The target is a response regulator from a candidate division NC10 bacterium.

Target sequence: MDARLILVVDRDIAVRQSLIDLLSLEGHEVDGAEDAEAALLLLEQRRYELVIADVRMAGLDGPGLVAALHERFADSPPRVVFLTGQTFDPQYGGFLADLRAPMLMKPLRPGPALELITRVLAE

Starting binder sequence: PTKKEIARINLIRRKRRAERALAEAKRELAETGSPKDIKYLENLIETLEAEIDFIDFLIDRLEQ

Computed backbone of the complex, before any changes:
């Protein structure tokens, strides 16, 4: 299995660190960002194959992130997996349903998270 | 120390910190009469329990 470059974006340090540890143990190279501004700076510096991002980021939400990725990397945008909270947020329900984006529900479980991420990377 | 040993030490420290926070949240939940505090503490407890389970998974996988 080839190592991939992955970016994790979440304000919650426990969420970021758990995903970094999980995916690093699988042999991937993983960077973390606490907000959209830090994430966009990293995206300018490195070509990520996957971005795992909280749908409710300060400064740039999920729809804005998708738009920015398509604008900047139109020919080969990174794949995206969204993290969403326990409670349904109607603000993003339509966006996520229309986009058919892969999603992980918080609180994260390692088995389902690894299964989904591995499937996304194999596509 | 080796990278694997450092990683395990860090995971154990994270787990201990989460377990202390969980115990504190459970004490506060048992003592509070505030509806707002109850909802907040129940969510916190669920989050901490999931974090501890995640860390246990990581420790087990690291040791394999």
């Amino acid at each position: 299995m080839d190592a991939r470059l992955i970016l994790v974006v979440d304000r919650d340090i426990a969420v970021r660190q758990s995903l970094i540890d999980l995916l690093s143990l699988e042999g991937h190279e993983v960077d973390g960002a606490e907000d959209a501004e830090a994430a966009l700076l990293l995206l300018e510096q490195r070509r990520y194959e996957l971005v795992i991002a909280d749908v409710r980021m300060a400064g740039l939400d999920g729809p804005g992130l998708v738009a920015a990725l398509h604008e900047r990397f139109a020919d080969s945008p990174p794949r995206v997996v969204f993290l969403t909270g326990q409670t349904f947020d109607p603000q993003y329900g339509g966006f996520l349903a229309d986009l058919r984006a892969p999603m992980l529900m918080k609180p994260l479980r390692p088995g389902p998270a690894l299964e989904l991420i591995t499937r996304v990377l194999a596509e | 120390p080796t990278k694997k040993e450092i990683a395990r030490i860090n995971l154990i420290r994270r787990k201990r910190r989460a377990e202390r926070a969980l115990a504190e949240a459970k004490r506060e939940l048992a003592e509070t009469g505030s509806p707002k505090d109850i909802k907040y503490l129940e969510n916190l407890i669920e989050t901490l329990e999931a974090e501890i389970d995640f860390i246990d998974f990581l420790i087990d996988r690291l040791e394999q």

All structures here are predicted, and every shift in binding is a computational model's judgment of them, not a measurement.

The first mutant changes binder Ala50 to Leu, Glu51 to Leu and Phe54 to Ile, and is predicted to bind far worse than the starting design, which remains the template until a mutant improves on it. In the template's second helix, Phe54 lies against target Ser18, Leu22, Leu108, Arg109 and Pro110, while Ala50 meets target Pro107. The mutant has no reliable placement. Losing the broad aromatic ring is a plausible cause, though the other changes may contribute.

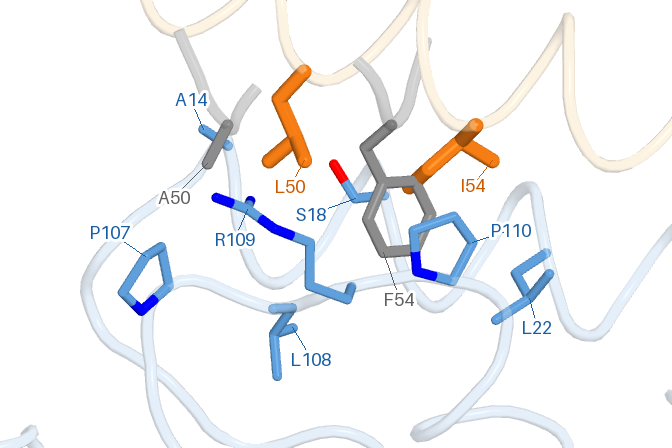
Phe54 to Ile and Ala50 to Leu near target Leu22, Pro107 and Pro110, with old side chains gray, new ones orange and target residues blue. In every panel, a dashed line is a polar contact in that particular model; the discussion ignores those that don't recur across predictions.

Changing Asp53 to Phe, Phe54 to Ile and Leu62 to Phe also gives far worse predicted binding. Originally Asp53 grazes target Arg109 and Leu62 rests on target Leu25; now no convincing complex forms. Rings added elsewhere on the helix apparently cannot replace the one at position 54.

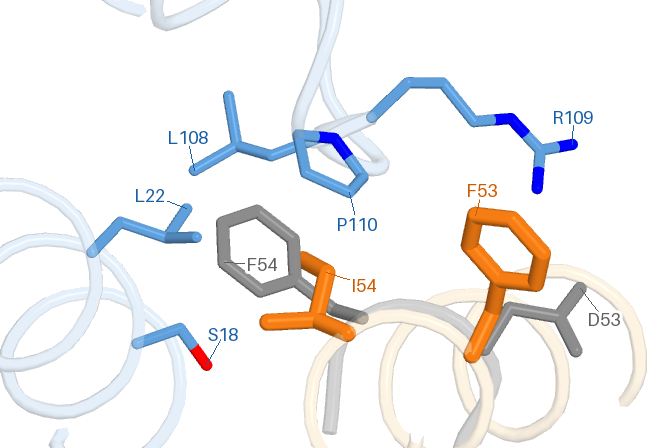
Phe54 to Ile and Asp53 to Phe beside target Leu22, Arg109 and Pro110.

With Glu46 to Arg and Leu62 to Pro, the design is predicted to bind far worse. Position 46 stays marginal, brushing target Pro107, while position 62 loses its contact with target Leu25. Proline lacks a backbone amide hydrogen and may fray the end of the second helix.

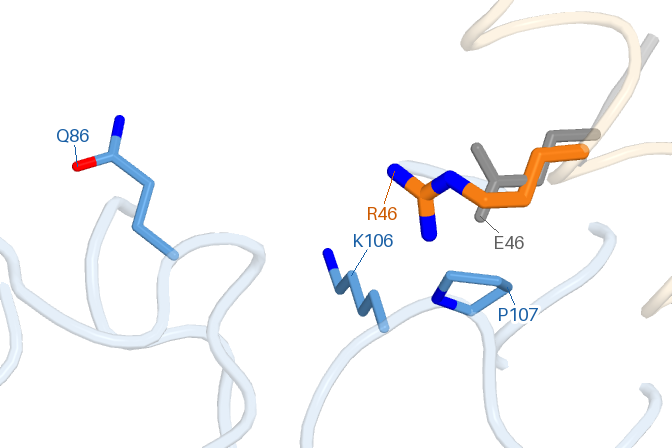
Glu46 to Arg near target Gln86, Lys106 and Pro107.

The mutant combining Ala7 to Leu, Glu51 to Leu and Phe57 to Tyr is predicted to bind better. Leu7 reaches from the first helix to target Asp21 and Leu25, where alanine made no lasting contact. Leu51 settles against target Ala14, which glutamate only skimmed, and Tyr57 keeps the old ring's contacts with target Leu22 and Pro110. Binder Arg61 also gains packing against target Leu25 and a hydrogen bond to its backbone. Broader nonpolar contact probably helps, although no single change can be credited. All three enter the template.

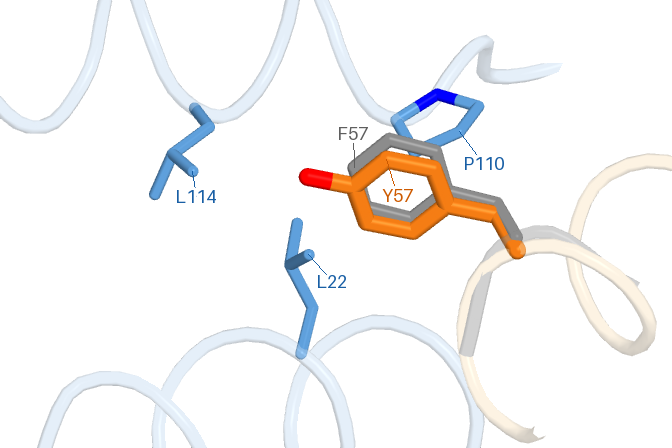
Phe57 to Tyr beside target Leu22, Pro110 and Leu114.

Next come Leu11 to Phe, Arg14 to Gly and Asn43 to His, and the mutant is predicted to bind worse. Phe11 adds packing against target Asp21 and Leu25, and position 43 stays off the interface. Glycine, however, gives up everything Arg14 supplied from the first helix: packing against target Gln17, a hydrogen bond to Ser18 and a salt bridge with Asp21. That loss, perhaps with a less stable helix, seems to outweigh the gain.

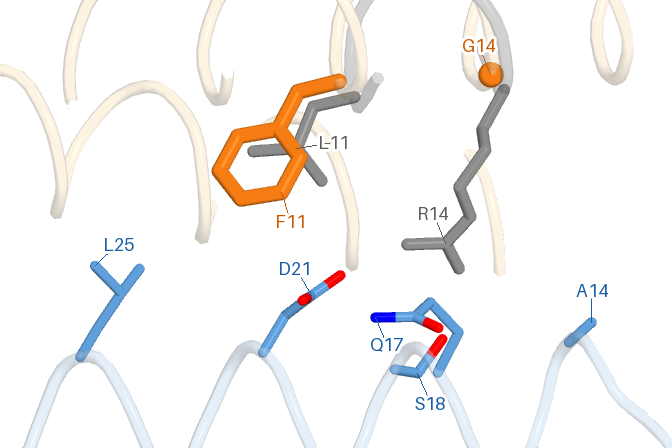
Arg14 to Gly and Leu11 to Phe opposite target Gln17, Ser18, Asp21 and Leu25.

A mutant carrying Arg14 to Phe, Leu51 to Lys and Tyr57 to Arg is predicted to bind far worse, and its position on the target is uncertain. It removes the positive charge facing target Asp21 and puts charges where the template meets nonpolar target Ala14, Leu22 and Pro110. Either mismatch could be responsible.

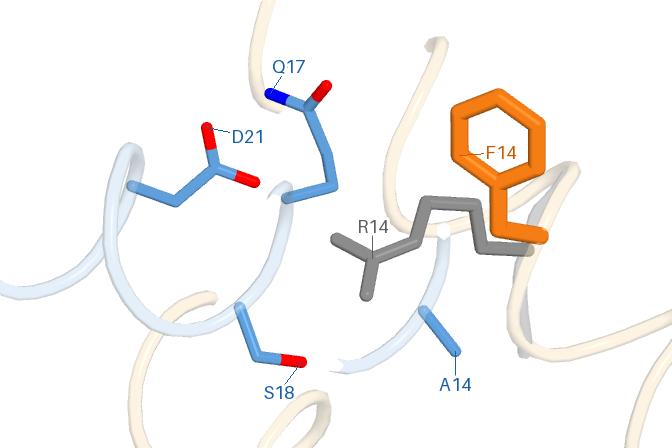
Arg14 to Phe, overlaid on the template's pose, near target Gln17, Ser18 and Asp21.

Predicted binding is far worse after Leu7 to Tyr, Arg14 to His and Phe54 to Asn. No dependable pose emerges, so only the old contacts offer clues. Histidine is shorter than arginine and mostly neutral, a poor salt bridge partner for target Asp21, while small, polar asparagine is unlikely to cover the surface that Phe54 did.

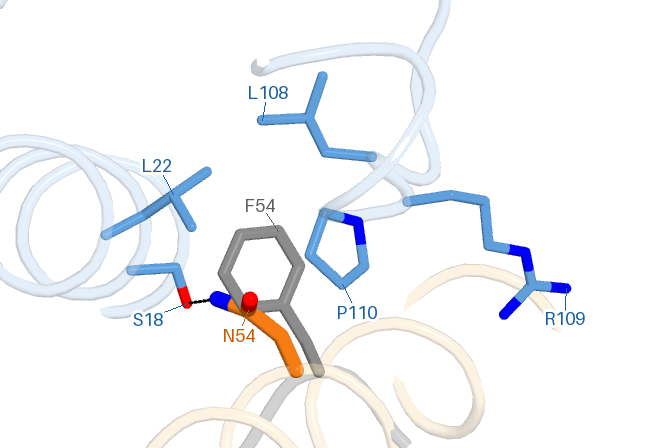
Phe54 to Asn among target Ser18, Leu22, Leu108 and Pro110.

Pairing Leu7 to Val with Phe54 to Asp yields a mutant expected to bind far worse, again without a settled placement. Valine has less reach toward target Leu25, and aspartate would bring a charge against target Leu22 and Leu108, where shedding its water should be costly.

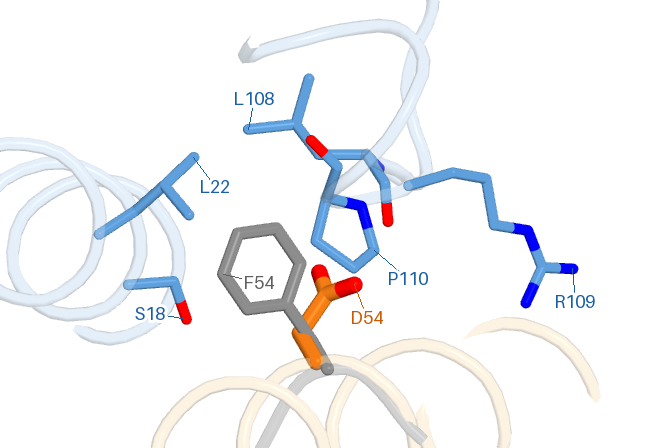
Phe54 to Asp, superimposed on the template's pose, with target Leu22, Leu108 and Arg109.

With Ile6 to Arg and Leu62 to Asn, the design is predicted to bind better, and both changes join the template. Asn62 rests against target Leu25, which Leu62 only brushed in the preceding template. Position 6 makes no steady contact in either form, and binder Arg14 loses its hydrogen bond to target Ser18. Polar residues may suit these positions near the chain ends, but the contacts do not clearly explain the gain.

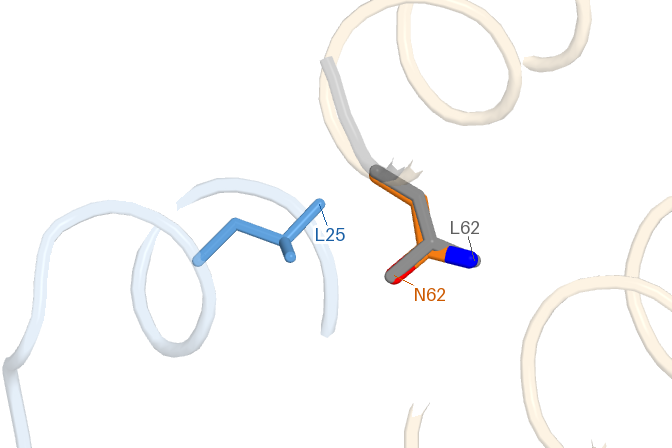
Leu62 to Asn beside target Leu25.

The combination of Leu7 to Arg, Glu46 to His and Leu58 to Met is predicted to bind far worse. Yet Arg7 still meets target Leu25, His46 hydrogen bonds to target Gln86 and lies against Pro107, and Met58 adds target Ser18 and Leu25 to leucine's contacts with Asp21 and Leu22. Even the hydrogen bond from binder Arg14 to target Ser18 returns. The contacts leave this result unexplained; touching more of the target need not mean fitting it better.

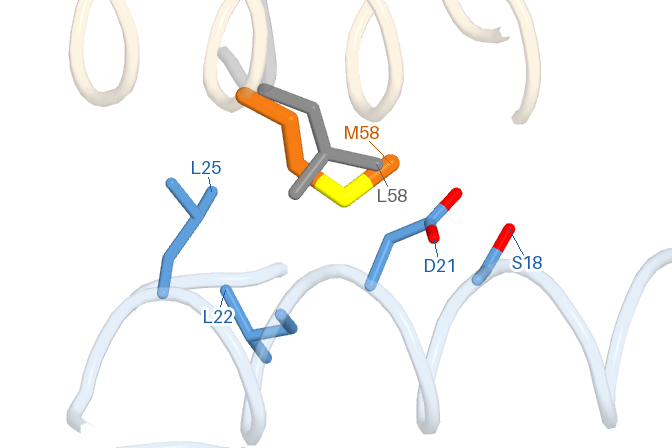
Leu58 to Met facing target Ser18, Asp21, Leu22 and Leu25.

Changing Arg14 to Leu, Arg61 to Gln and Asn62 to Lys makes predicted binding far worse, leaving no well-defined complex. The template's two arginines form salt bridges with target Asp21 and Glu26, respectively. Neutral replacements cannot do so, and the new lysine apparently does not compensate.

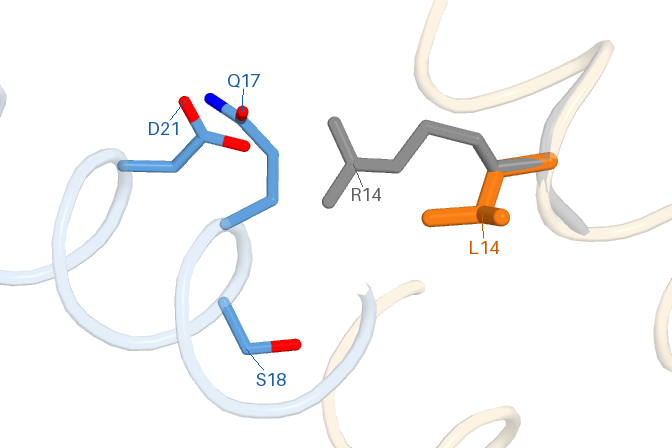
Arg14 to Leu, placed on the template's pose, near target Gln17 and Asp21.

The mutant with Phe54 to Gln and Tyr57 to Trp is predicted to bind far worse and cannot be placed with confidence. Both original rings press on target Leu22 and Pro110. Glutamine may be too polar for that patch, tryptophan too bulky, or both.

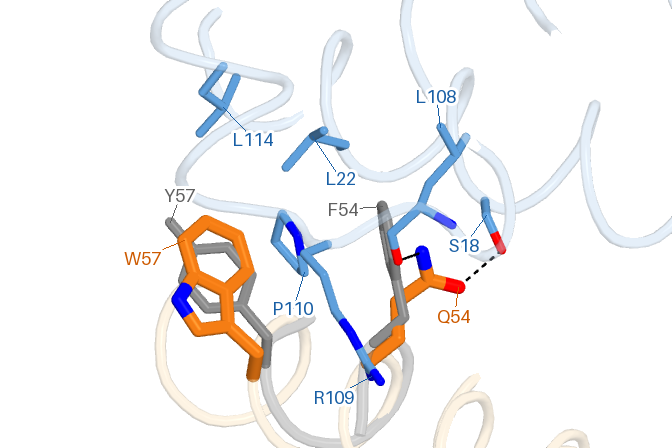
Phe54 to Gln and Tyr57 to Trp around target Leu22, Leu108 and Pro110.

Leu7 to Val together with Arg14 to Lys is expected to bind far worse. Valine no longer reaches target Leu25, and lysine keeps the salt bridge with target Asp21 but loses the packing against Gln17. Although binder Leu58 picks up target Leu25, Arg61 loses its hydrogen bond to that residue's backbone, and the template's salt bridge between binder Asp53 and target Arg109 disappears. Preserving chemical class seems insufficient when length and shape change.

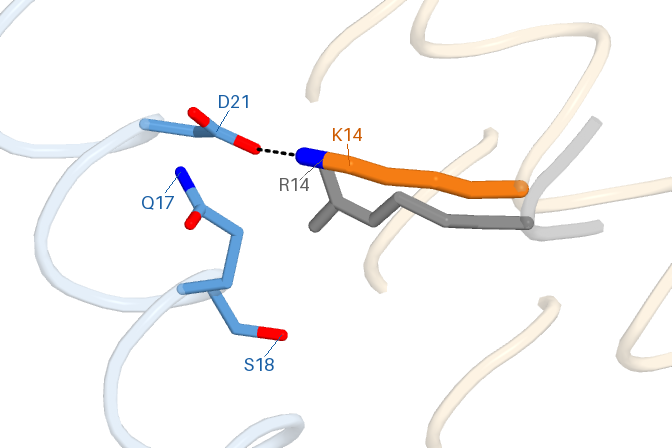
Arg14 to Lys opposite target Gln17, Ser18 and Asp21.

After Ala50 to Gln, Tyr57 to Ile and Leu58 to Met, the design is predicted to bind far worse, with no trustworthy pose. Glutamine may crowd target Pro107, and isoleucine removes a ring from target Leu22 and Pro110. Both mutants containing the flexible Met58 fare poorly, but neither isolates its effect.

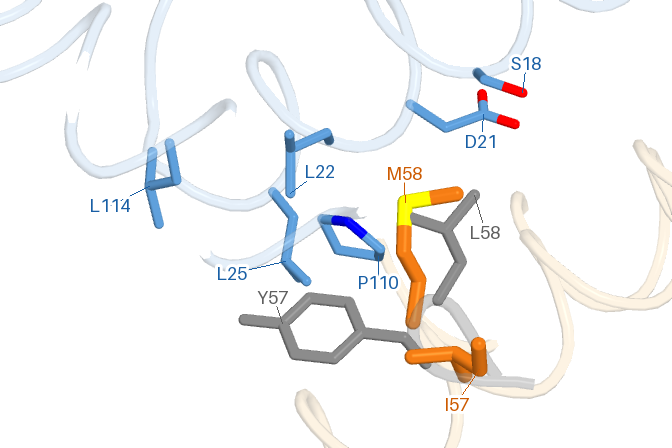
Leu58 to Met and Tyr57 to Ile near target Asp21, Leu22 and Pro110.

Combining Arg14 to Asn with Phe54 to Trp gives far worse predicted binding. Tryptophan retains phenylalanine's contacts, adds target Leu19 and Ala113, and hydrogen bonds to the backbone of target Ser18. Asn14, however, lets go of target Gln17 and Asp21. Losing arginine may dominate, or the larger ring may fit less well than its contacts suggest.

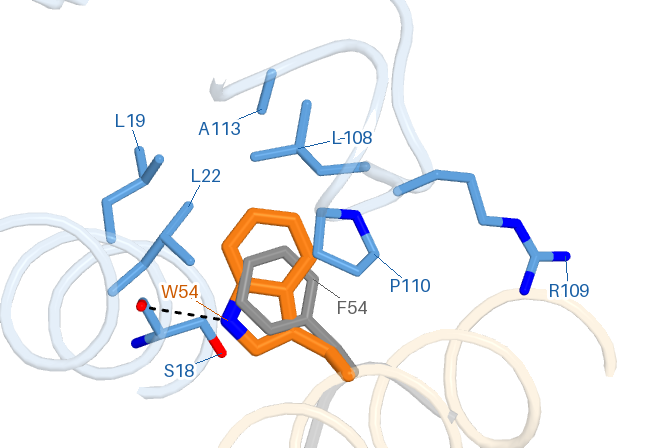
Phe54 to Trp among target Ser18, Leu19, Leu22, Pro110 and Ala113.

With Glu46 to Lys and Arg61 to Lys, the mutant is predicted to bind about as well as the template, which is retained. Position 46 loses only a glancing contact with target Pro107. Lys61 keeps the salt bridge with target Glu26 and the packing against Leu25, but not the backbone hydrogen bond, suggesting that this bond is dispensable.

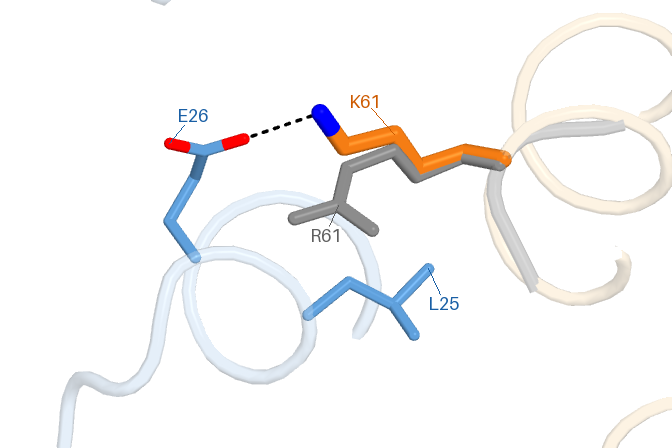
Arg61 to Lys beside target Leu25 and Glu26.

The best design overall carries Ile6 to Arg, Ala7 to Leu, Glu51 to Leu, Phe57 to Tyr and Leu62 to Asn, and is predicted to bind far better than the starting design.

Final binder sequence: PTKKERLRINLIRRKRRAERALAEAKRELAETGSPKDIKYLENLIETLEALIDFIDYLIDRNEQ

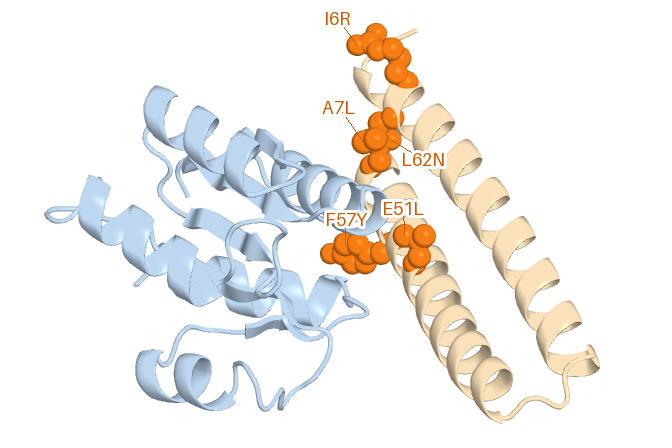
The whole final complex, with the target pale blue, the binder pale orange and side chains that differ from the start as orange spheres.

Against this target, the predictions favor a nonpolar center bordered by matched charges, though each position's role is inferred from grouped changes. At the center, binder Phe54, an aromatic ring at 57 and Leu58 cover the patch around target Leu22 and Pro110. Leucines at binder positions 7 and 51 extend the packing to target Leu25 and Ala14, while small Ala50 fits against target Pro107. Around them, binder Arg14 pairs with target Asp21, binder Asp53 with target Arg109, and arginine or lysine at 61 with target Glu26; asparagine suits position 62. The predictions argue against smaller or polar residues at 54, replacing Arg14 even with lysine, shortening Leu7, and placing proline at the end of the second helix.